Engineer: The target is a HEAT repeat domain-containing protein from Mycobacteroides.

Target sequence: MTELDHTRVGVDDDEYYTRLDFQPLEKAIPVQDAWLSLMFDTINSMTGAEARSLDDLQVGGSREAVPVLASYLYRIPSRNLQCGILSVLGKKQYRPDSVDALIKAYRDFAGAHDRGGTRMQWYISDAIDGPVSEKQIEEIFGLIDALPNKLDADFLLTAVARTKKQRERAVLLIKEVLESALANNDNPDDPAPVAAGIAVGAAGKLRDPRLYAPLKVMADTPNSWMRDRVKRALAQCEPKRESER

Starting nanobody, numbered sequentially: EVQLQASGGGFVQPGGSLRLSCAASGYIWSIIAIGWFRQAPGKEREFVSAIQRSKFGFTYYADSVKGRFTISRDNSKNTVYLQMNSLRAEDTATYYCAPSHRPGGFGSASAYGYWGQGTQVTVSS

This is the structural model for those sequences.
């Protein structure tokens, strides 16, 4: 079995990291299994576990495996396998340690894409989204602030919407993203960008009346595939009129 | 072995119900969404519904099925279901599920790959 030294190629080298992903599955599976077996052997040696599959790590496993999972995330020459490891790291039993590793990976995988052109940061943001500490939320705001286009924040938006201490910052960010999505929604075949759908979900989590106006515009926009989701978030953000009741 | 397999089709009277299943297997993890498409004889494959992989499970529906069909996901089994209620003759088709490999355009067949075997749904008196 050939070992690959990822330290000689940047993690954003999509040509290198997608070669296995473009192979027919019958050729790819033995190579995928060999890489996964190396990772499982390392985890089992360090932790006394008996992992034999990613499913074993998703239903069982312990935070002691996080350093190995994070290391193999960079070593495995397959975006598909990287996504499998990210799915494991996102599970509750690996938190909070895994979130710190995922925040680091989010920065490191800037510019990386899977074989279909999806940004690896999309998958990493999905893994981050879940229970996070206020300290980690501050770091995630930093990730969003560093993005050239906040429409690319993906599930980082729903992660920061969990804040208890920085609600004002989260509301202003989500408002900005919703307004930006509206300004860029001129595609008749896709009337709302994916970023808009995620920001709508974050808005529903925040339940802040300042988000009502942009959601109202979205609810009235023709051809929105997300009208039901927008209507729910709109109701959640509706201002209360005590002088009228 | 690795494929998305659609199952649960059958014969049903108008107004009846069926639940289709789409099971992902253990070798494809770069999946953004799972979508359902259908194809009647002599027609192009058309979008039915999709569910995004995320913990929120954002859902999308073709207008022709809204209110009658519900897509859902079983977190513990990585299985996606399509609950089809109030079935009509025009719902007769082979139903396919497939993973999406793109974040946008979930209503377009070109956003999906790894097309598996379909399951036949027939709605007739």

Analyst: Every structure and outcome here is computed, and none comes from measurement.

Engineer: What does the binder swap Arg53His do? This CDR2 arginine only grazes target Cys83, Ser87, Tyr123 and Asp126.

Analyst: Predicted binding is unchanged, so the starting design remains the parent. His53 finds no stable partner, suggesting that the arginine contributes little.

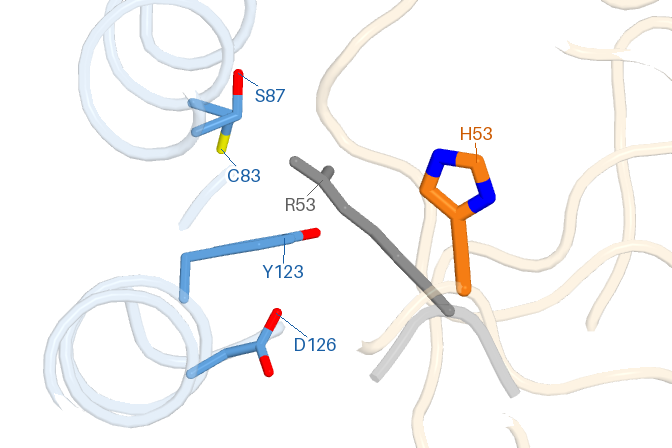
Arg53His near target Cys83, Ser87, Tyr123 and Asp126, with the old side chain gray, the new one orange and target residues blue. In every panel, a dashed line is a polar contact in that particular model; the text counts only contacts that most of the models share.

Engineer: And Phe58Tyr, in CDR2? The phenylalanine rests against target Gly197, Ile198 and Arg229.

Analyst: This variant outperforms in silico and becomes the parent. Tyr58 keeps the Arg229 contact, while binder Tyr60 gains a hydrogen bond to that arginine and binder Ser30 one to target Tyr123. The benefit may be indirect, since the new hydroxyl has no evident partner.

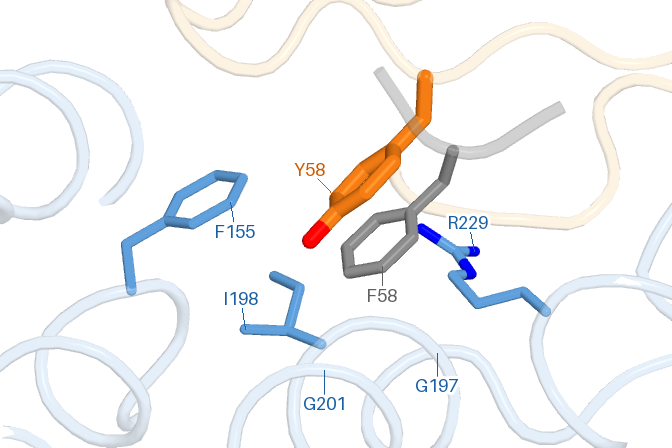
Phe58Tyr with target Gly197, Ile198 and Arg229.

Engineer: What about Trp29Tyr, Tyr58Phe and Phe106Tyr together? In CDR1, Trp29 lies against target Leu54, Asn80, Leu81, Cys83 and Gly84. Tyr58 meets target Arg229, and CDR3's Phe106 brushes target Trp225.

Analyst: They leave predicted binding level, and the parent stays. Tyr29 reproduces the tryptophan's contacts, Phe58 still meets Arg229, and Tyr106 leans on Trp225. Similar rings seem tolerated, though opposing effects could cancel.

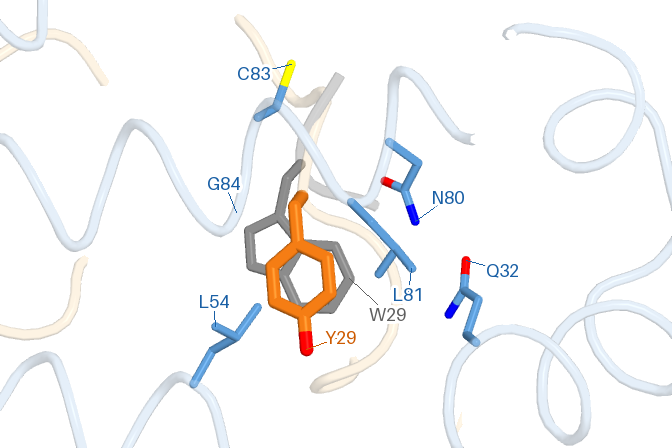
Trp29Tyr with target Leu54, Asn80, Leu81, Cys83 and Gly84.

Engineer: Suppose Phe106Tyr comes alone, replacing the ring that skims target Trp225?

Analyst: Predicted binding holds steady, so the swap is not kept. Tyr106 only grazes target Val194, and its hydroxyl apparently adds little.

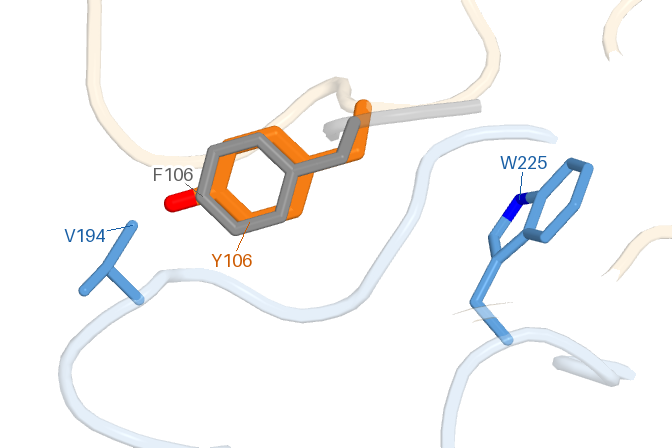
Phe106Tyr with target Val194 and Trp225.

Engineer: How does Ser30Phe fare? This CDR1 serine hydrogen-bonds to target Asn80, touches Cys83 and Asp114, and bonds through its backbone to Asn80 and Tyr123.

Analyst: It underperforms in silico and is dropped. Phe30 retains the backbone bonds and reaches target Arg115, but loses the side-chain bond to Asn80 and the contacts with Cys83 and Asp114. A small polar residue probably fits better.

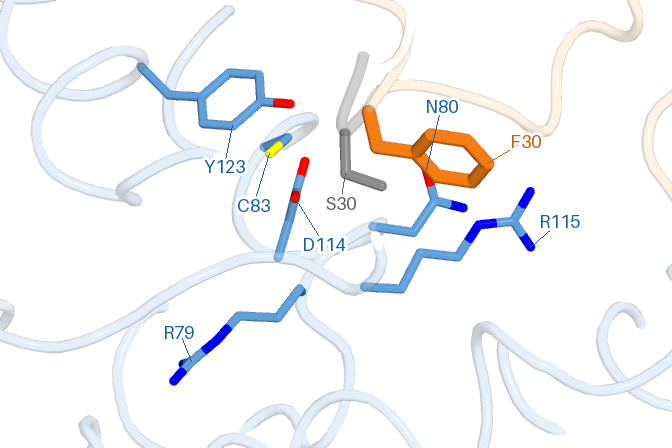
Ser30Phe with target Asn80, Cys83, Asp114, Arg115 and Tyr123.

Engineer: What happens with Phe56Ser in CDR2, where the ring lies against target Asp129 and Phe155?

Analyst: Predicted binding is improved, making this the parent. Ser56 hardly reaches either residue, but binder Ser54 now meets target Trp122, and binder Lys55 adds contacts with target Gly90 and Asp126. Removing bulk may let the loop settle.

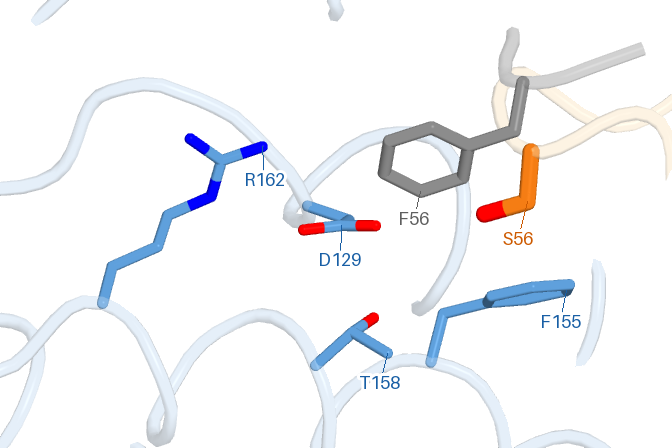
Phe56Ser with target Asp129 and Phe155.

Engineer: Consider Ile28Tyr, Lys55Asn and His101Leu. Ile28 in CDR1 touches target Leu25. Lys55 hydrogen-bonds to the target backbone at Gly90, Asp126, Ala127 and Asp129, close to positively charged Arg95. His101 in CDR3 contacts target Gly116 and bonds through its backbone to Thr118.

Analyst: Predicted binding is sharply reduced, and the parent stands. Tyr28 leaves Leu25, Leu101 loses the Thr118 bond, and Asn55 bonds only to Asp126 and Asp129. Lysine's long reach and charge plausibly suit a cluster of backbone carbonyls, but no single swap can be blamed.

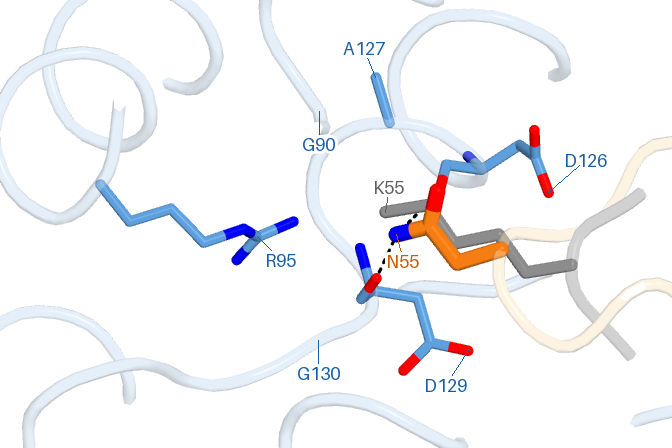
Lys55Asn with target Gly90, Arg95, Asp126, Ala127 and Asp129.

Engineer: And His101Phe by itself, at that contact with target Gly116 and Thr118?

Analyst: The variant ties with the parent in silico and is set aside. Phe101 loses Gly116 but keeps the backbone bond to Thr118, so the histidine side chain looks dispensable.

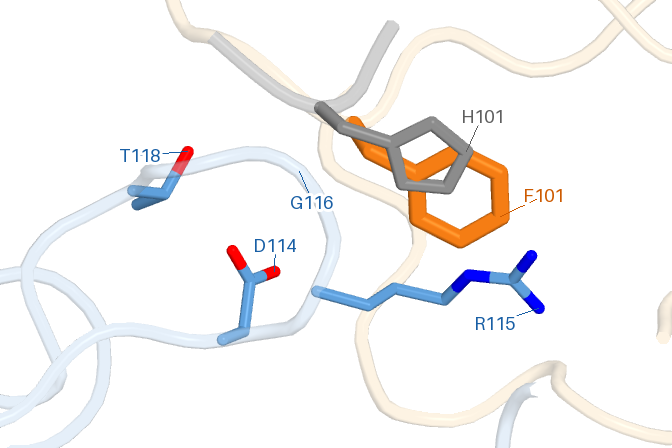
His101Phe with target Gly116 and Thr118.

Engineer: What of Phe106Tyr, Ser108Arg and Gly113Glu, all in CDR3? Phe106 now rests on target Val194, while the other two have no lasting contact.

Analyst: The combination outperforms in silico, and all three carry into the new parent. Tyr106 stays on Val194, Arg108 finds no steady partner, and Glu113 forms a salt bridge with target Arg115. That charge pair is a plausible contributor, though no variant isolates it.

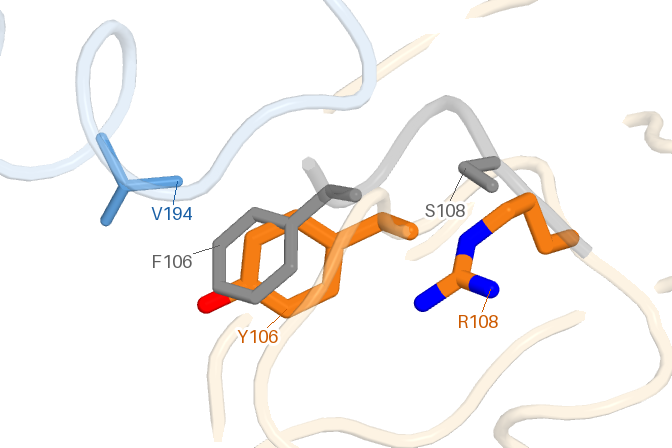
Phe106Tyr and Ser108Arg with target Val194.

Engineer: Take Trp29Glu, Ser30Leu and Ile32Leu in CDR1. Trp29 covers the target patch around Leu54 and Leu81, Ser30 bonds to target Asn80, and Ile32 sits against target Thr118, Trp122 and Tyr123.

Analyst: This variant underperforms badly in silico and is discarded. It yields no reliable binding geometry, so its contacts cannot be read. Placing a charge on a largely nonpolar patch and removing the serine hydroxyl could both hurt, but their effects are not separable.

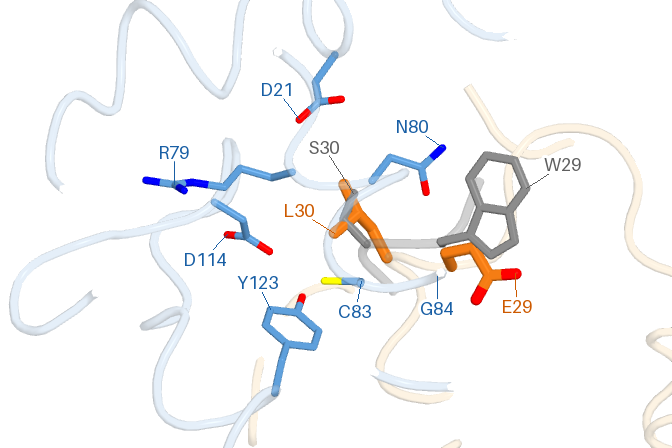
Trp29Glu and Ser30Leu with target Asn80, Cys83, Gly84 and Tyr123.

Engineer: How about Tyr114Asn? This CDR3 tyrosine touches target Leu25 and hydrogen-bonds to target Arg115.

Analyst: Predicted binding is reduced, so tyrosine stays. Asn114 holds neither contact, probably because it is too short and lacks a ring to cover the leucine.

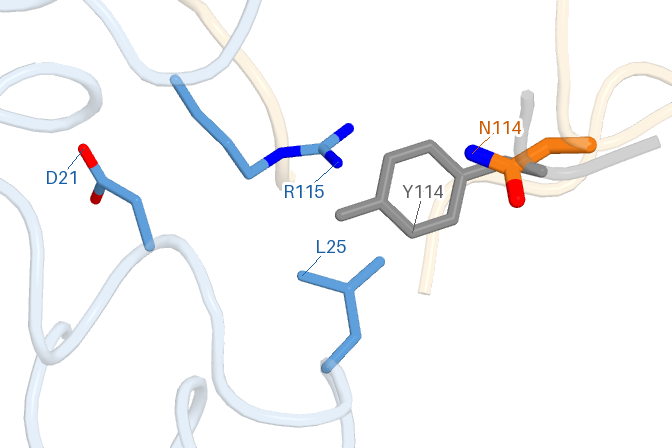
Tyr114Asn with target Leu25 and Arg115.

Engineer: What does Tyr106Asp do where the ring rests on target Val194?

Analyst: The parent keeps its place, because this variant underperforms in silico. Asp106 bonds through its backbone to target Trp225 but gives up Val194. A carboxylate is likely a poor substitute on that nonpolar surface.

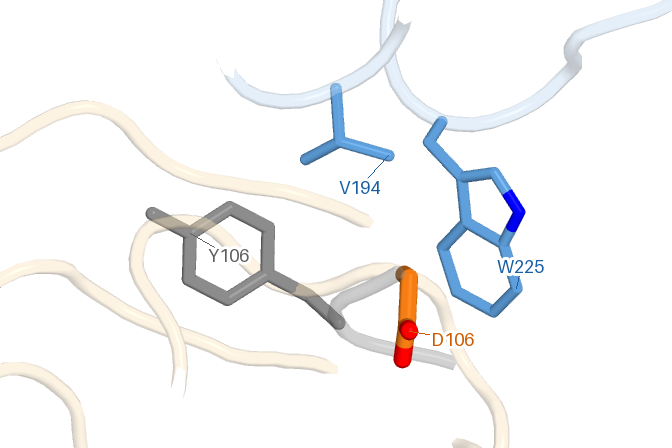
Tyr106Asp with target Val194 and Trp225, the old binder overlaid on the new pose.

Engineer: And Tyr106Glu, a longer acid in place of the same ring on Val194?

Analyst: Again predicted binding is reduced, and the swap is dropped. Glu106 makes no stable contact, and the binder shifts. Both acids lose Val194, while phenylalanine and tyrosine perform alike, suggesting that the ring matters.

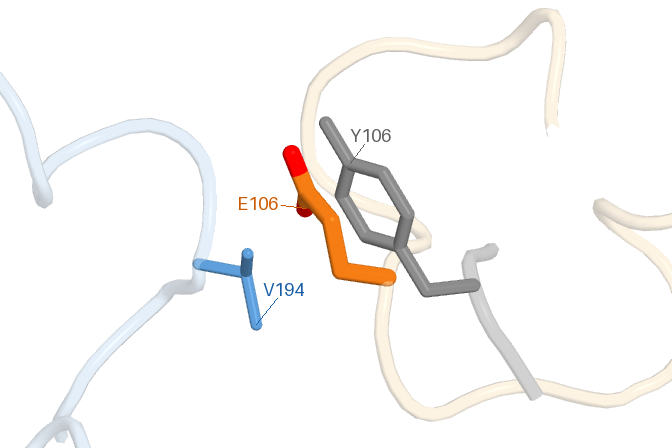
Tyr106Glu with target Val194.

Engineer: What about Lys55His, Gly104Met and Gly105Met? Lys55 bonds to the target backbone at Gly90, Asp126, Ala127 and Asp129. The CDR3 glycines skim target Pro191, with Gly105 also near Asp189 and Asp190.

Analyst: Predicted binding is greatly reduced, and none is kept. His55 retains its backbone bond to Asp126 and touches Asp129, but the lysine's side-chain bonds vanish. Met104 merely brushes target Trp225, and Met105 finds no partner. Either the lost lysine or lost glycine flexibility could be responsible.

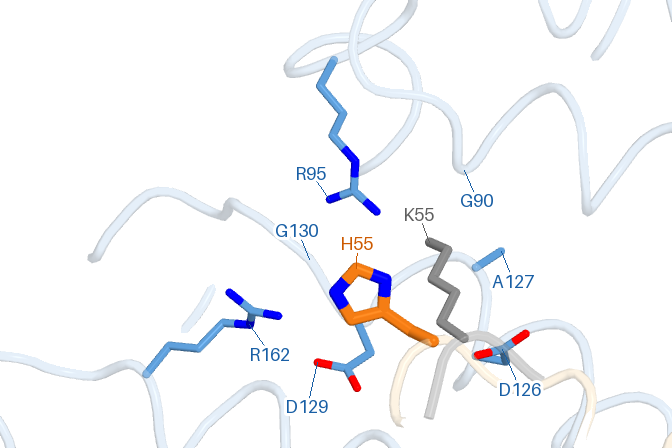
Lys55His with target Gly90, Arg95, Asp126, Ala127 and Asp129.

Engineer: How do Ile28Thr, Tyr58Phe and Glu113Asp fare? Ile28 touches target Leu25, Tyr58 meets target Ile198 and Arg229, and Glu113 pairs with target Arg115.

Analyst: Predicted binding is unchanged, as is the parent. Thr28 leaves Leu25, Phe58 contacts target Phe155 and Arg229, and Asp113 loses the salt bridge. The binder shifts, bringing its Tyr27 to target Gln32 and Asp33. This may compensate, so the salt bridge does not look essential.

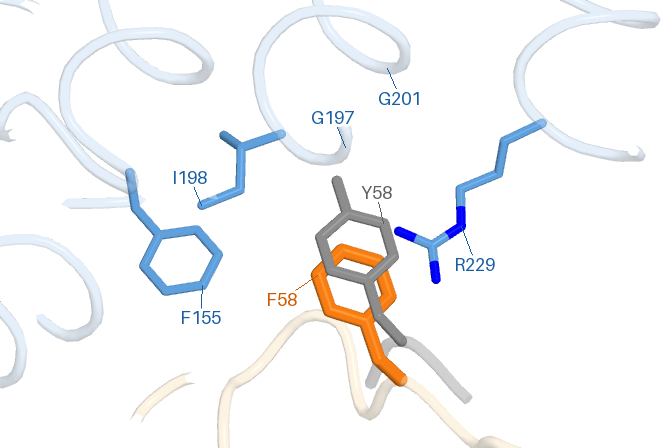
Tyr58Phe with target Phe155, Ile198 and Arg229.

Engineer: And Gly107Leu in CDR3, where the glycine just reaches target Asp189?

Analyst: It performs on par in silico and is not adopted. Leu107 settles against target Trp225, but binder Val2 and Tyr114 lose target Leu25, perhaps offsetting the gain.

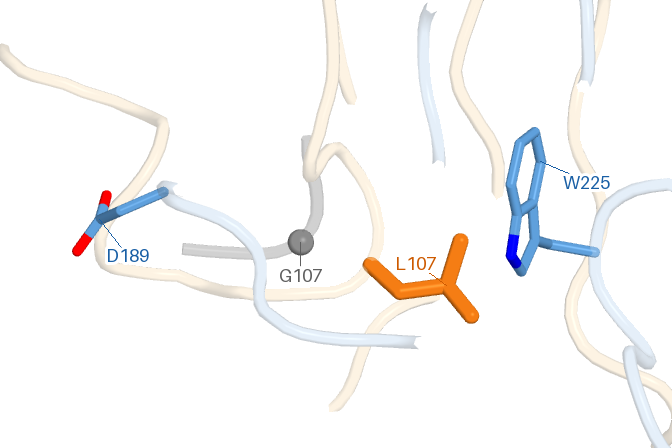
Gly107Leu with target Asp189 and Trp225.

Engineer: Which design is best overall?

Analyst: The one carrying Phe56Ser, Phe58Tyr, Phe106Tyr, Ser108Arg and Gly113Glu. It far outperforms the start in silico, with a confidently modelled interface.

Final sequence: EVQLQASGGGFVQPGGSLRLSCAASGYIWSIIAIGWFRQAPGKEREFVSAIQRSKSGYTYYADSVKGRFTISRDNSKNTVYLQMNSLRAEDTATYYCAPSHRPGGYGRASAYEYWGQGTQVTVSS

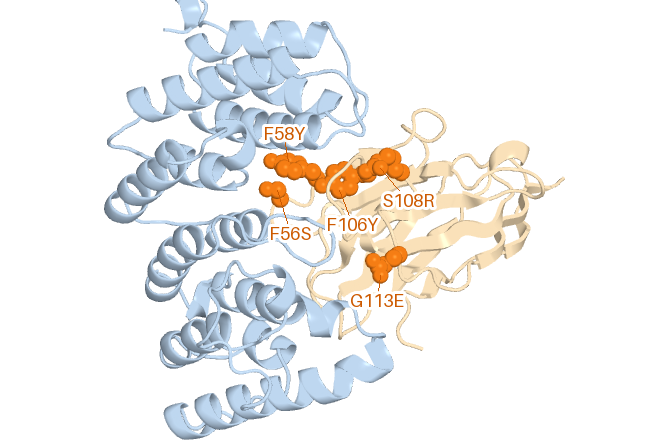
The whole final complex, with the target pale blue, the binder pale orange and side chains that differ from the start as orange spheres.

Engineer: What does this target want from a binder?

Analyst: In CDR1, the predictions favor an aromatic at 29 against target Leu54 and Leu81, a small hydrogen-bonding residue at 30 for target Asn80, and keeping Ile32 against target Trp122 and Tyr123. In CDR2, they favor Lys55 reaching the target backbone around Asp126, a small residue at 56, and a ring at 58 beside target Arg229, with tyrosine ahead in the single swap. In CDR3, they favor a ring at 106 on target Val194 and Tyr114 spanning target Leu25 and Arg115, possibly helped by Glu113.

The predictions argue against bulk at 30 or 56, acids at 106 and shortening Tyr114. Replacing Lys55, charging position 29 and filling in Gly104 and Gly105 also look risky, though that evidence comes only from combined swaps.